# Nanobody designs against a LamG domain-containing protein

The target is a LamG domain-containing protein from the DPANN group, possibly one domain of it: MQIGVKEQHIEDLTKNTQMNVEEGSITFWIDVNKVKYNDNQATILLNWGNKDGSLFIVKDSDNKLKFFHVYYGFGRTDAEIDVRDLSSGEKHMVAVTWSVPKKEINLYIDGGKRKVKSLIKY

The starting binder is a nanobody (VHH), numbered sequentially along its chain: EVQLVESGGGLVQPGGSLRLSCAASGYSIIFYDMGWYRQAPGKGREFVAAIYVHGFAKYADSVKGRFTISRDNSKNTVYLQMNSLRAEDTAVYYCAARDILDPDKLYWGQGTQVTVSS

Predicted structure:
Amino acid sequence: MQIGVKEQHIEDLTKNTQMNVEEGSITFWIDVNKVKYNDNQATILLNWGNKDGSLFIVKDSDNKLKFFHVYYGFGRTDAEIDVRDLSSGEKHMVAVTWSVPKKEINLYIDGGKRKVKSLIKY
Amino acid sequence: EVQLVESGGGLVQPGGSLRLSCAASGYSIIFYDMGWYRQAPGKGREFVAAIYVHGFAKYADSVKGRFTISRDNSKNTVYLQMNSLRAEDTAVYYCAARDILDPDKLYWGQGTQVTVSS
């Protein structure tokens, strides 16, 4: 029975699941006061990988939210959105998608109120 | 910029063990893929082992099964446990770090000497 969406930690979403570097998606909430969007400090939100590659989501010290898709032996693709003006006093939803077959990664905030696409060149 | 200091090298007999440490300062290694390289006299620097931010470890074929890389993010330190050492493992061992936020930059320590001799 689905009752509602509550805060989910990244480890709960990736627990017992192997990362597929070729294609996938992940969606999670950043709960109130869990992230400071304007503190000029780097914070890792997703760190998921295996022998084939890595996925990172980081609020970086330049106060941008960044998604890195790293495919070992092939290359790396980055997407970023300025988030310095997001309020820590409310929840924010983050979603990312990646697809090597479609040659793209996407980063979405709050259902796509902010979004960016980057092209994969590998 | 991250600074790396290796320690734990020394003289050891064939078949013996050593544990190298790489203490990082300036930045937290939670943002760095970490590795060990080595350089014997008169030779180029060669890859030994790496451990990614997410914890997967990779090894050169010549050391698989004998060497183990690990990281302790709470101590900002990376280790290389070297077992079943051989004369050909004699080299200066260098710690290396690659920033996942700025991957074009690779940082090196000053090295620690490992000598495997009877």

Every structure here is computed, and every verdict on binding comes from a predicted interface score rather than a measurement.

## p.Phe56Arg

With the starting nanobody as the template, what does p.Phe56Arg in CDR2 do?

It is predicted to bind far worse. The binder's Phe56 lies against target loop residues Asn50 and Lys51, whereas the arginine design has no reliable pose. Losing a flat ring may be costly here, and a positive charge beside the lysine could add to the cost.

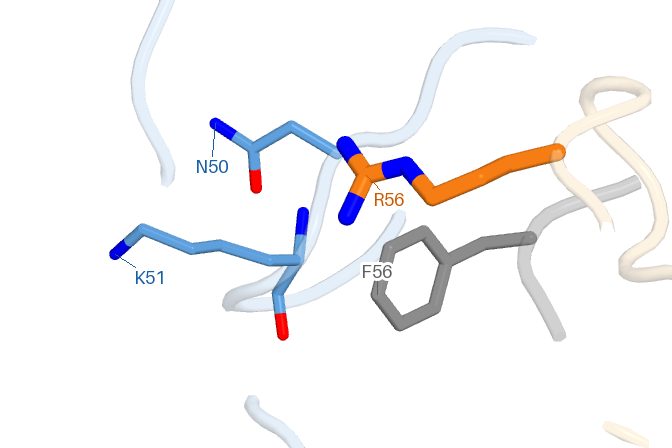
The p.Phe56Arg swap beside target Asn50 and Lys51, with the old side chain gray, the new one orange and target residues blue. In every panel, a dashed line is a polar contact in that particular model; the text goes by what most predictions agree on, which may be fewer bonds.

## p.Val53Ile + p.Phe56Leu + p.Ile100Val

How does the conservative set p.Val53Ile + p.Phe56Leu + p.Ile100Val fare?

The result is a large predicted loss. In the template, binder Val53 (CDR2) and Ile100 (CDR3) both touch the target's own Phe56, while their backbones hydrogen-bond to target Asn47 and Arg76, respectively. The new design cannot be placed with confidence. Preserving hydrophobicity seems insufficient, though no single swap can be blamed.

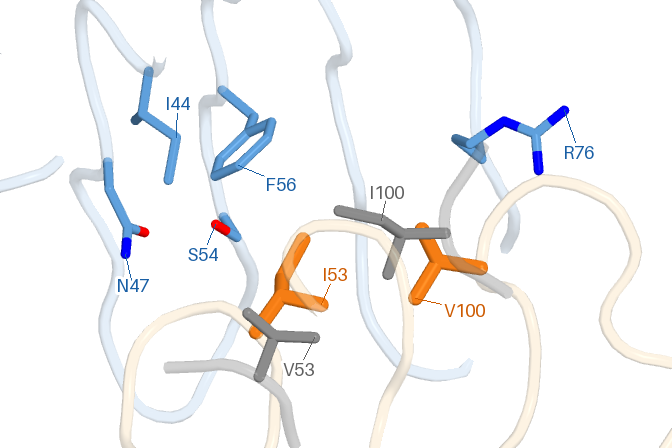
The p.Val53Ile and p.Ile100Val swaps with target Asn47, Phe56 and Arg76.

## p.Phe31Tyr

What happens when p.Phe31Tyr adds a hydroxyl in CDR1?

The swap is expected to hurt badly. Binder Phe31 rests on target Ala42 and Ile44, and with tyrosine the binding pose becomes uncertain. These nonpolar side chains offer a hydroxyl no hydrogen-bond partner, so the extra polarity or length may be unwelcome.

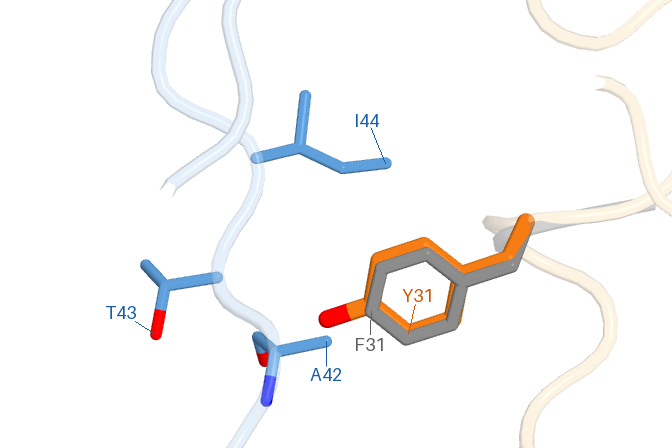
The p.Phe31Tyr swap, overlaid on the template's pose, near target Ala42 and Ile44.

## p.His54Glu + p.Phe56Leu + p.Leu101Asp

What is the effect of p.His54Glu + p.Phe56Leu + p.Leu101Asp?

This design is far inferior by the score. In the template, binder His54 lies along target Trp48, Gly49 and Asn50, hydrogen-bonding to Ser54, Tyr72 and, through its backbone, Asn47. Binder Leu101 covers target Val58, Asp60 and Phe68. No dependable pose survives the swaps. An aspartate facing Asp60 could be repelled, but the rings lost at binder positions 54 and 56 are also suspects.

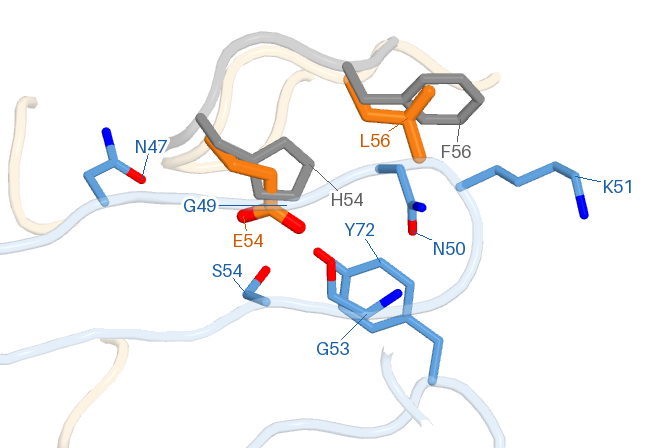
The p.His54Glu and p.Phe56Leu swaps, overlaid on the template's pose, with target Asn47, Asn50, Lys51, Ser54 and Tyr72.

## p.Phe56Asp

How does a negative charge, introduced by p.Phe56Asp, compare with the template?

Predicted binding is much worse. Aspartate might in principle pair with target Lys51, but the ring's packing on Asn50 and Lys51 gives way to an unresolved pose. Since both charges fare poorly, the missing ring is a likelier explanation than charge repulsion.

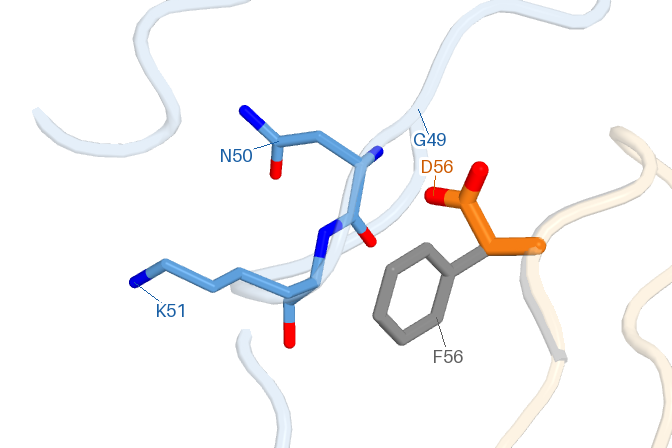
The p.Phe56Asp swap, overlaid on the template's pose, beside target Gly49, Asn50 and Lys51.

## p.Tyr52Asp + p.Phe56Gln + p.Leu101Tyr

What follows from p.Tyr52Asp + p.Phe56Gln + p.Leu101Tyr?

A steep predicted loss follows. The template's Tyr52, in CDR2, leans on target Tyr72. This design removes that ring and the one beside target Lys51, while adding bulk where the binder meets target Val58 and Phe68. Its placement is too uncertain to show which change matters.

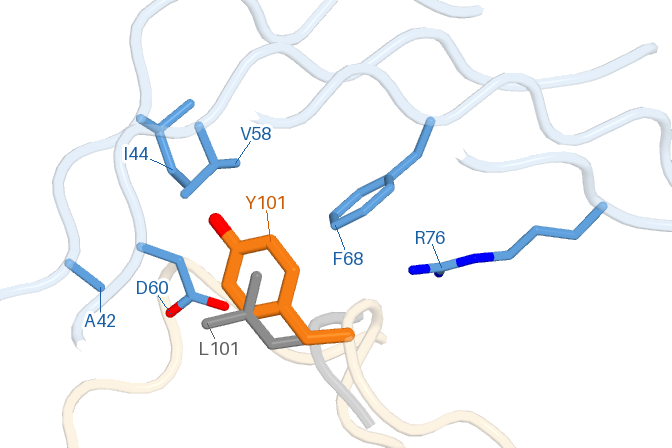
The p.Leu101Tyr swap, overlaid on the template's pose, with target Val58, Asp60, Phe68 and Arg76.

## p.Phe56Val + p.Ile100Phe + p.Leu101Tyr

Where does p.Phe56Val + p.Ile100Phe + p.Leu101Tyr leave the binder?

It is predicted to bind much worse. The template's Ile100 and Leu101 fit against target strands carrying Phe56, Val58 and Phe68, but this design yields no trustworthy pose. Aromatic replacements may crowd that surface, although the ring removed from CDR2 could also account for the result.

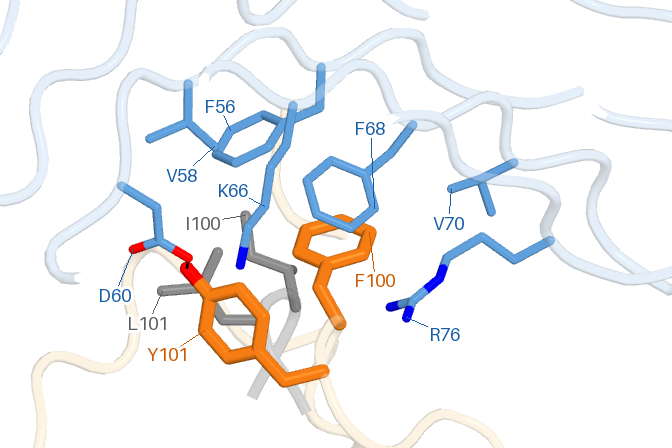
The p.Leu101Tyr and p.Ile100Phe swaps with target Phe56, Val58, Phe68 and Arg76.

## p.Phe56Val

What does p.Phe56Val do on its own?

Alone, it is expected to hurt severely. Valine is nonpolar but short and branched, and the model cannot settle on a replacement for the ring's contact with target Asn50 and Lys51. The position seems to need aromatic shape or reach. The previous result therefore says little about its CDR3 swaps.

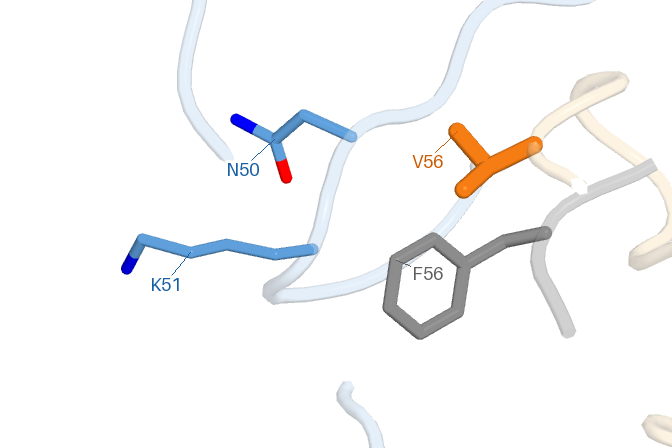
The p.Phe56Val swap beside target Asn50 and Lys51.

## p.Tyr52Val

How does the binder respond to p.Tyr52Val?

The score rates it far inferior. Binder Tyr52 meets target Tyr72 in the template, while the valine design has no convincing pose. A short side chain probably cannot supply the broad contact that one aromatic residue offers another.

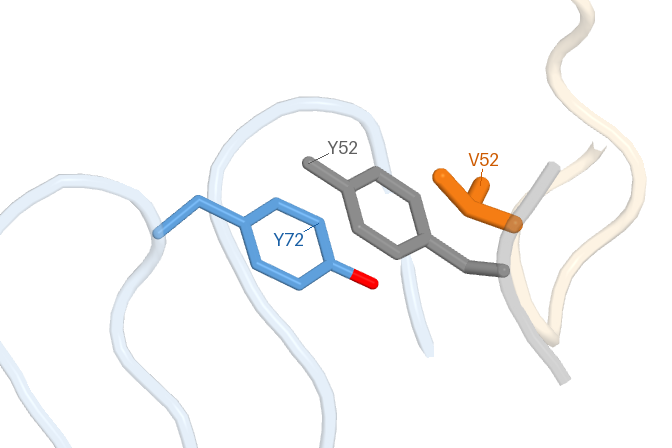
The p.Tyr52Val swap with target Tyr72.

## p.Phe31Arg

What comes of placing a charge in CDR1 with p.Phe31Arg?

It brings a large predicted loss. Phenylalanine's contact with target Ala42 and Ile44 has no reliably modelled counterpart. Together with the tyrosine result, this suggests that the patch prefers a wholly nonpolar partner.

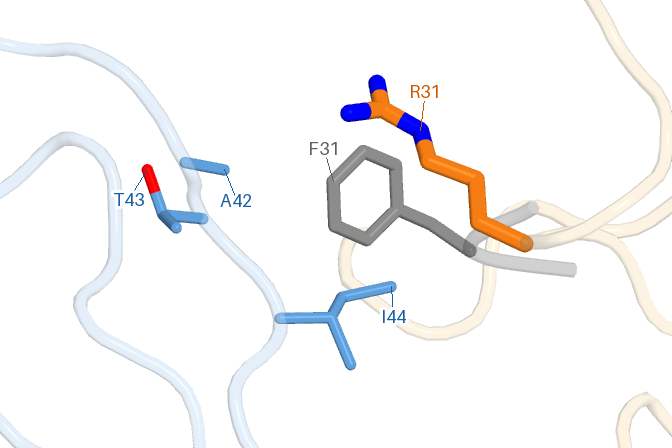
The p.Phe31Arg swap near target Ala42, Thr43 and Ile44.

## p.Val53Leu + p.Ile100Val + p.Leu101Pro

How does p.Val53Leu + p.Ile100Val + p.Leu101Pro compare with the template?

The combination is expected to hurt greatly. It reshapes both side chains that touch target Phe56 and replaces the leucine over target Val58 and Phe68, leaving the pose in doubt. Proline restricts the backbone and might disturb the neighboring hydrogen bond from binder Ile100 to target Arg76, but its effect is not isolated.

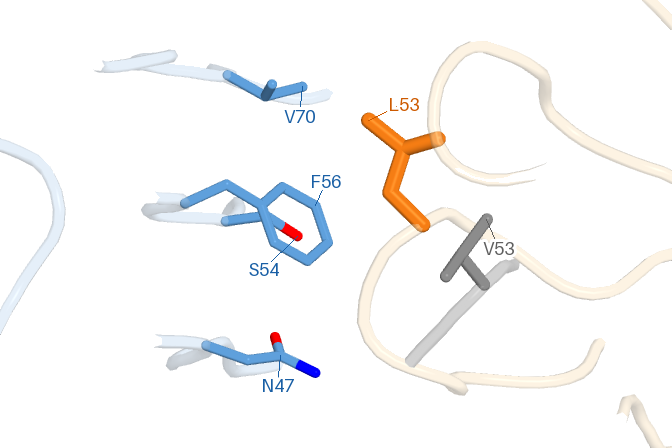
The p.Val53Leu swap with target Asn47, Ser54, Phe56 and Val70.

## p.Val53Gly

What happens when p.Val53Gly removes a CDR2 side chain?

The design is predicted to bind better and becomes the template. Binder Val53 touches target Phe56 and makes a backbone hydrogen bond to Asn47, whereas glycine only grazes Asn47.

The pose shifts, however. Binder Ile30 now reaches target Ile44, His54 packs against target Asn47, and Leu101 meets target Phe56. In exchange, Leu101 leaves target Asp60 and binder Pro103 leaves target Arg76. Glycine's small size or flexibility may let the surrounding loops settle more favorably.

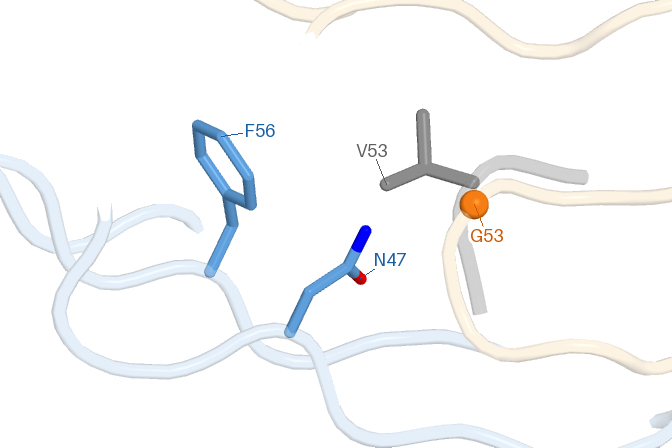
The p.Val53Gly swap with target Asn47 and Phe56.

## p.Ile30Val + p.Phe56Tyr + p.Leu101Ile

On the template carrying Gly53, what does p.Ile30Val + p.Phe56Tyr + p.Leu101Ile do?

It gives a large predicted gain, and all three swaps carry forward into the template. Binder Val30 keeps the contact with target Ile44, and Tyr56 keeps a ring against target Asn50 and Lys51. Like the leucine it replaces, Ile101 touches target Phe56 and Phe68 and hydrogen-bonds through its backbone to Arg76, but it also reaches Val58 and Asp60. Its different branching may fit these strands better, though the credit belongs to the set as a whole.

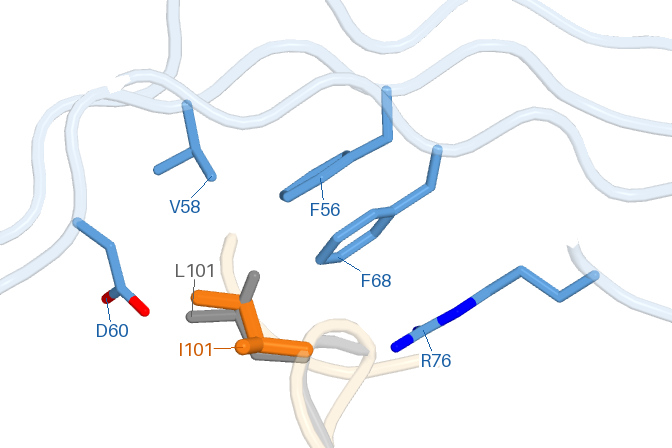
The p.Leu101Ile swap with target Phe56, Val58, Asp60, Phe68 and Arg76.

## p.Phe31Trp + p.Gly53Gln + p.Ile100Asp

How does this template take p.Phe31Trp + p.Gly53Gln + p.Ile100Asp?

The design is far inferior by the score. It enlarges the ring over target Ala42 and Ile44, restores a side chain near target Asn47, and puts a charge where isoleucine meets target Phe56. Crowding or lost hydrophobic packing could each contribute, but no firm pose emerges to distinguish them.

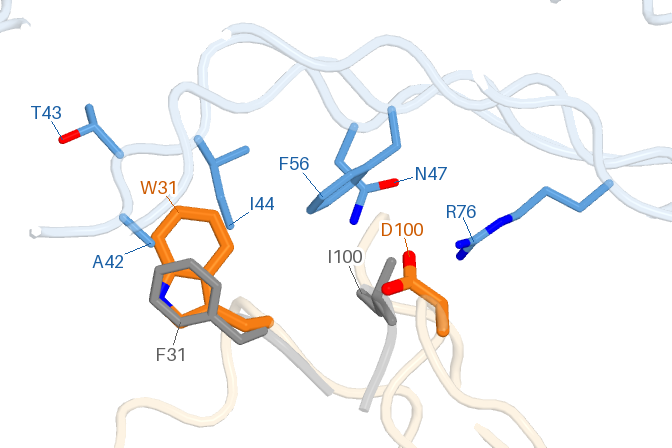
The p.Phe31Trp and p.Ile100Asp swaps, overlaid on the template's pose, with target Ala42, Ile44, Phe56 and Arg76.

## p.Tyr52Gln + p.His54Glu + p.Ile101Ala

What is the outcome of p.Tyr52Gln + p.His54Glu + p.Ile101Ala?

Binding is predicted to be far worse. In the template, binder Tyr52 packs against target Tyr72 and His54 hydrogen-bonds to it. Both rings are replaced, and the side chain over target Val58 and Phe68 shrinks to a methyl group. With the new pose uncertain, the loss cannot be divided among the swaps.

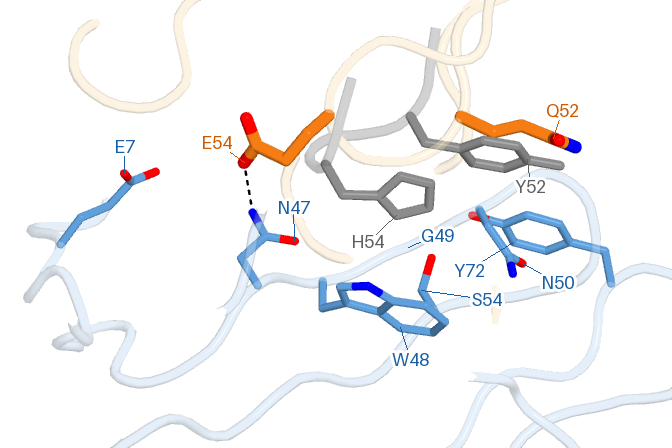
The p.His54Glu and p.Tyr52Gln swaps with target Asn47, Trp48, Gly49, Asn50 and Tyr72.

## p.Val30Ser + p.His54Asn + p.Tyr56Ile

What does p.Val30Ser + p.His54Asn + p.Tyr56Ile do to the design?

These swaps are expected to hurt substantially. Binder Ser30 only brushes target Ile44, which valine packs against. Asn54 stays against target Asn47, Trp48 and Gly49 but loses histidine's contact with Asn50 and its hydrogen bond to Tyr72. Ile56 touches target Gly49 and Asn50 instead of Asn50 and Lys51. Each smaller side chain gives something up, and any of these losses may contribute.

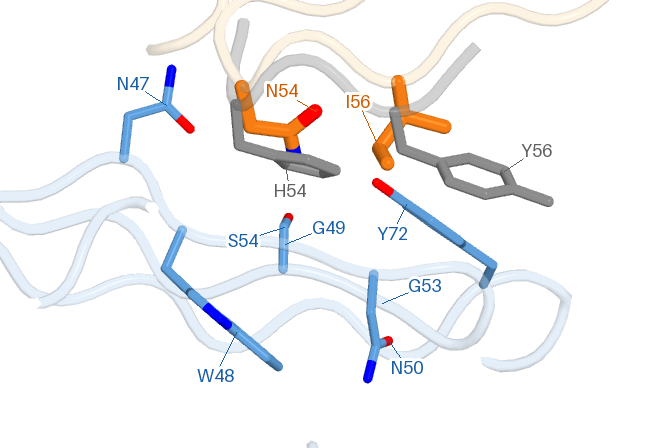
The p.His54Asn and p.Tyr56Ile swaps with target Asn47, Trp48, Gly49, Asn50 and Tyr72.

## p.Ile101Ala

What does p.Ile101Ala do by itself?

This single swap produces a large predicted loss. Binder Ile101 spans target Phe56, Val58, Asp60 and Phe68, while the alanine design cannot be positioned reliably. Alanine could in principle keep the backbone hydrogen bond to target Arg76, so the missing hydrophobic bulk is the likely cause.

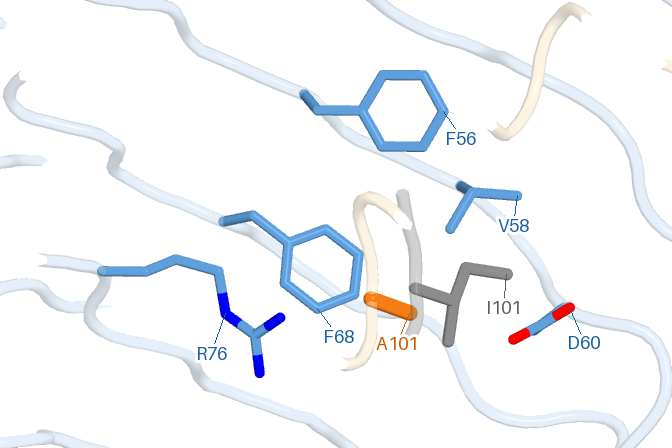
The p.Ile101Ala swap with target Phe56, Val58, Asp60, Phe68 and Arg76.

## p.Ile100Tyr

How does an aromatic ring from p.Ile100Tyr fare in CDR3?

It is much inferior by the score. Binder Ile100 packs against target Phe56 with its backbone hydrogen-bonded to Arg76, and tyrosine leaves no credible pose. Although aromatic rings can stack, this spot may suit isoleucine's compact, branched shape better.

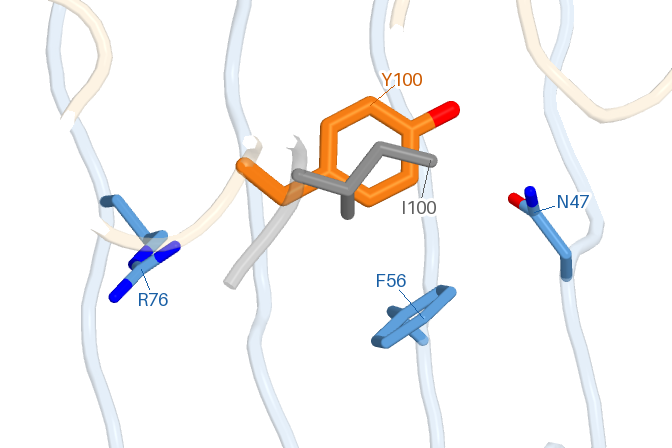
The p.Ile100Tyr swap, overlaid on the template's pose, with target Asn47, Phe56 and Arg76.

## p.Gly53Asp

What effect does p.Gly53Asp have on the template?

The swap is predicted to make binding far worse. Glycine makes only slight contact with target Asn47, yet with aspartate the pose is no longer dependable. Lost contacts hardly explain that. More likely, the added side chain crowds the interface, buries a charge or restricts the loop.

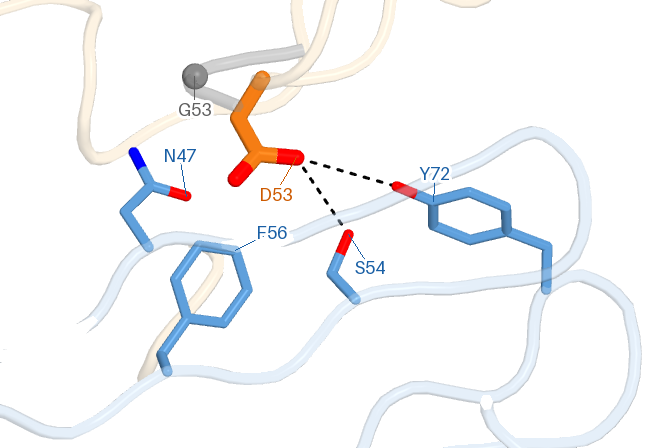
The p.Gly53Asp swap with target Asn47, Ser54, Phe56 and Tyr72.

## The best design and what the target favors

The best design carries p.Ile30Val + p.Val53Gly + p.Phe56Tyr + p.Leu101Ile. It has a confidently modelled interface and is predicted to bind far better than the starting nanobody.

Its sequence is: EVQLVESGGGLVQPGGSLRLSCAASGYSIVFYDMGWYRQAPGKGREFVAAIYGHGYAKYADSVKGRFTISRDNSKNTVYLQMNSLRAEDTAVYYCAARDIIDPDKLYWGQGTQVTVSS

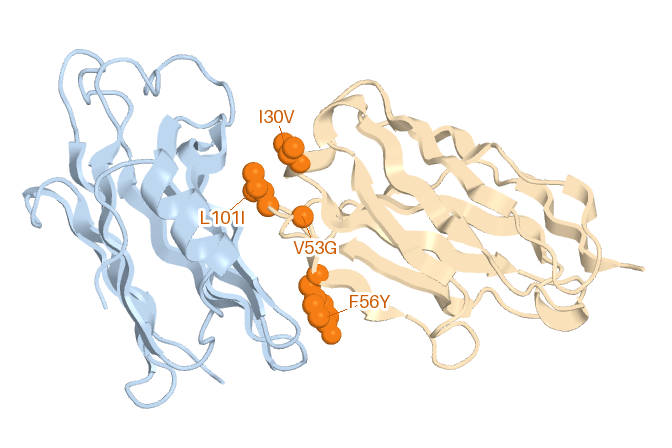
The whole final complex, with the target pale blue, the binder pale orange and side chains that differ from the start as orange spheres.

In CDR1, the predictions favor nonpolar cover for target Ala42 and Ile44, supplied by binder Val30 and Phe31. In CDR2, they favor rings: Tyr52 against target Tyr72, His54 along target Asn47 to Asn50 with a hydrogen bond to Tyr72, and tyrosine or phenylalanine at 56 against target Asn50 and Lys51. Binder position 53 does best as glycine. In CDR3, they favor isoleucines at 100 and 101, which together cover target Phe56, Val58, Asp60 and Phe68 while their backbones hydrogen-bond to Arg76. The preferences at binder positions 30 and 54, like those for Tyr56 over phenylalanine and Ile101 over leucine, are less certain because they rest on combined swaps.

The predictions argue against polar groups at binder position 31, trading away the ring at 52 or 56, aspartate at 53, tyrosine at 100 and trimming 101 to alanine. Every design that adds a charge scores far worse, even where the target offers an opposite charge nearby, so this surface appears to favor closely fitted, uncharged side chains.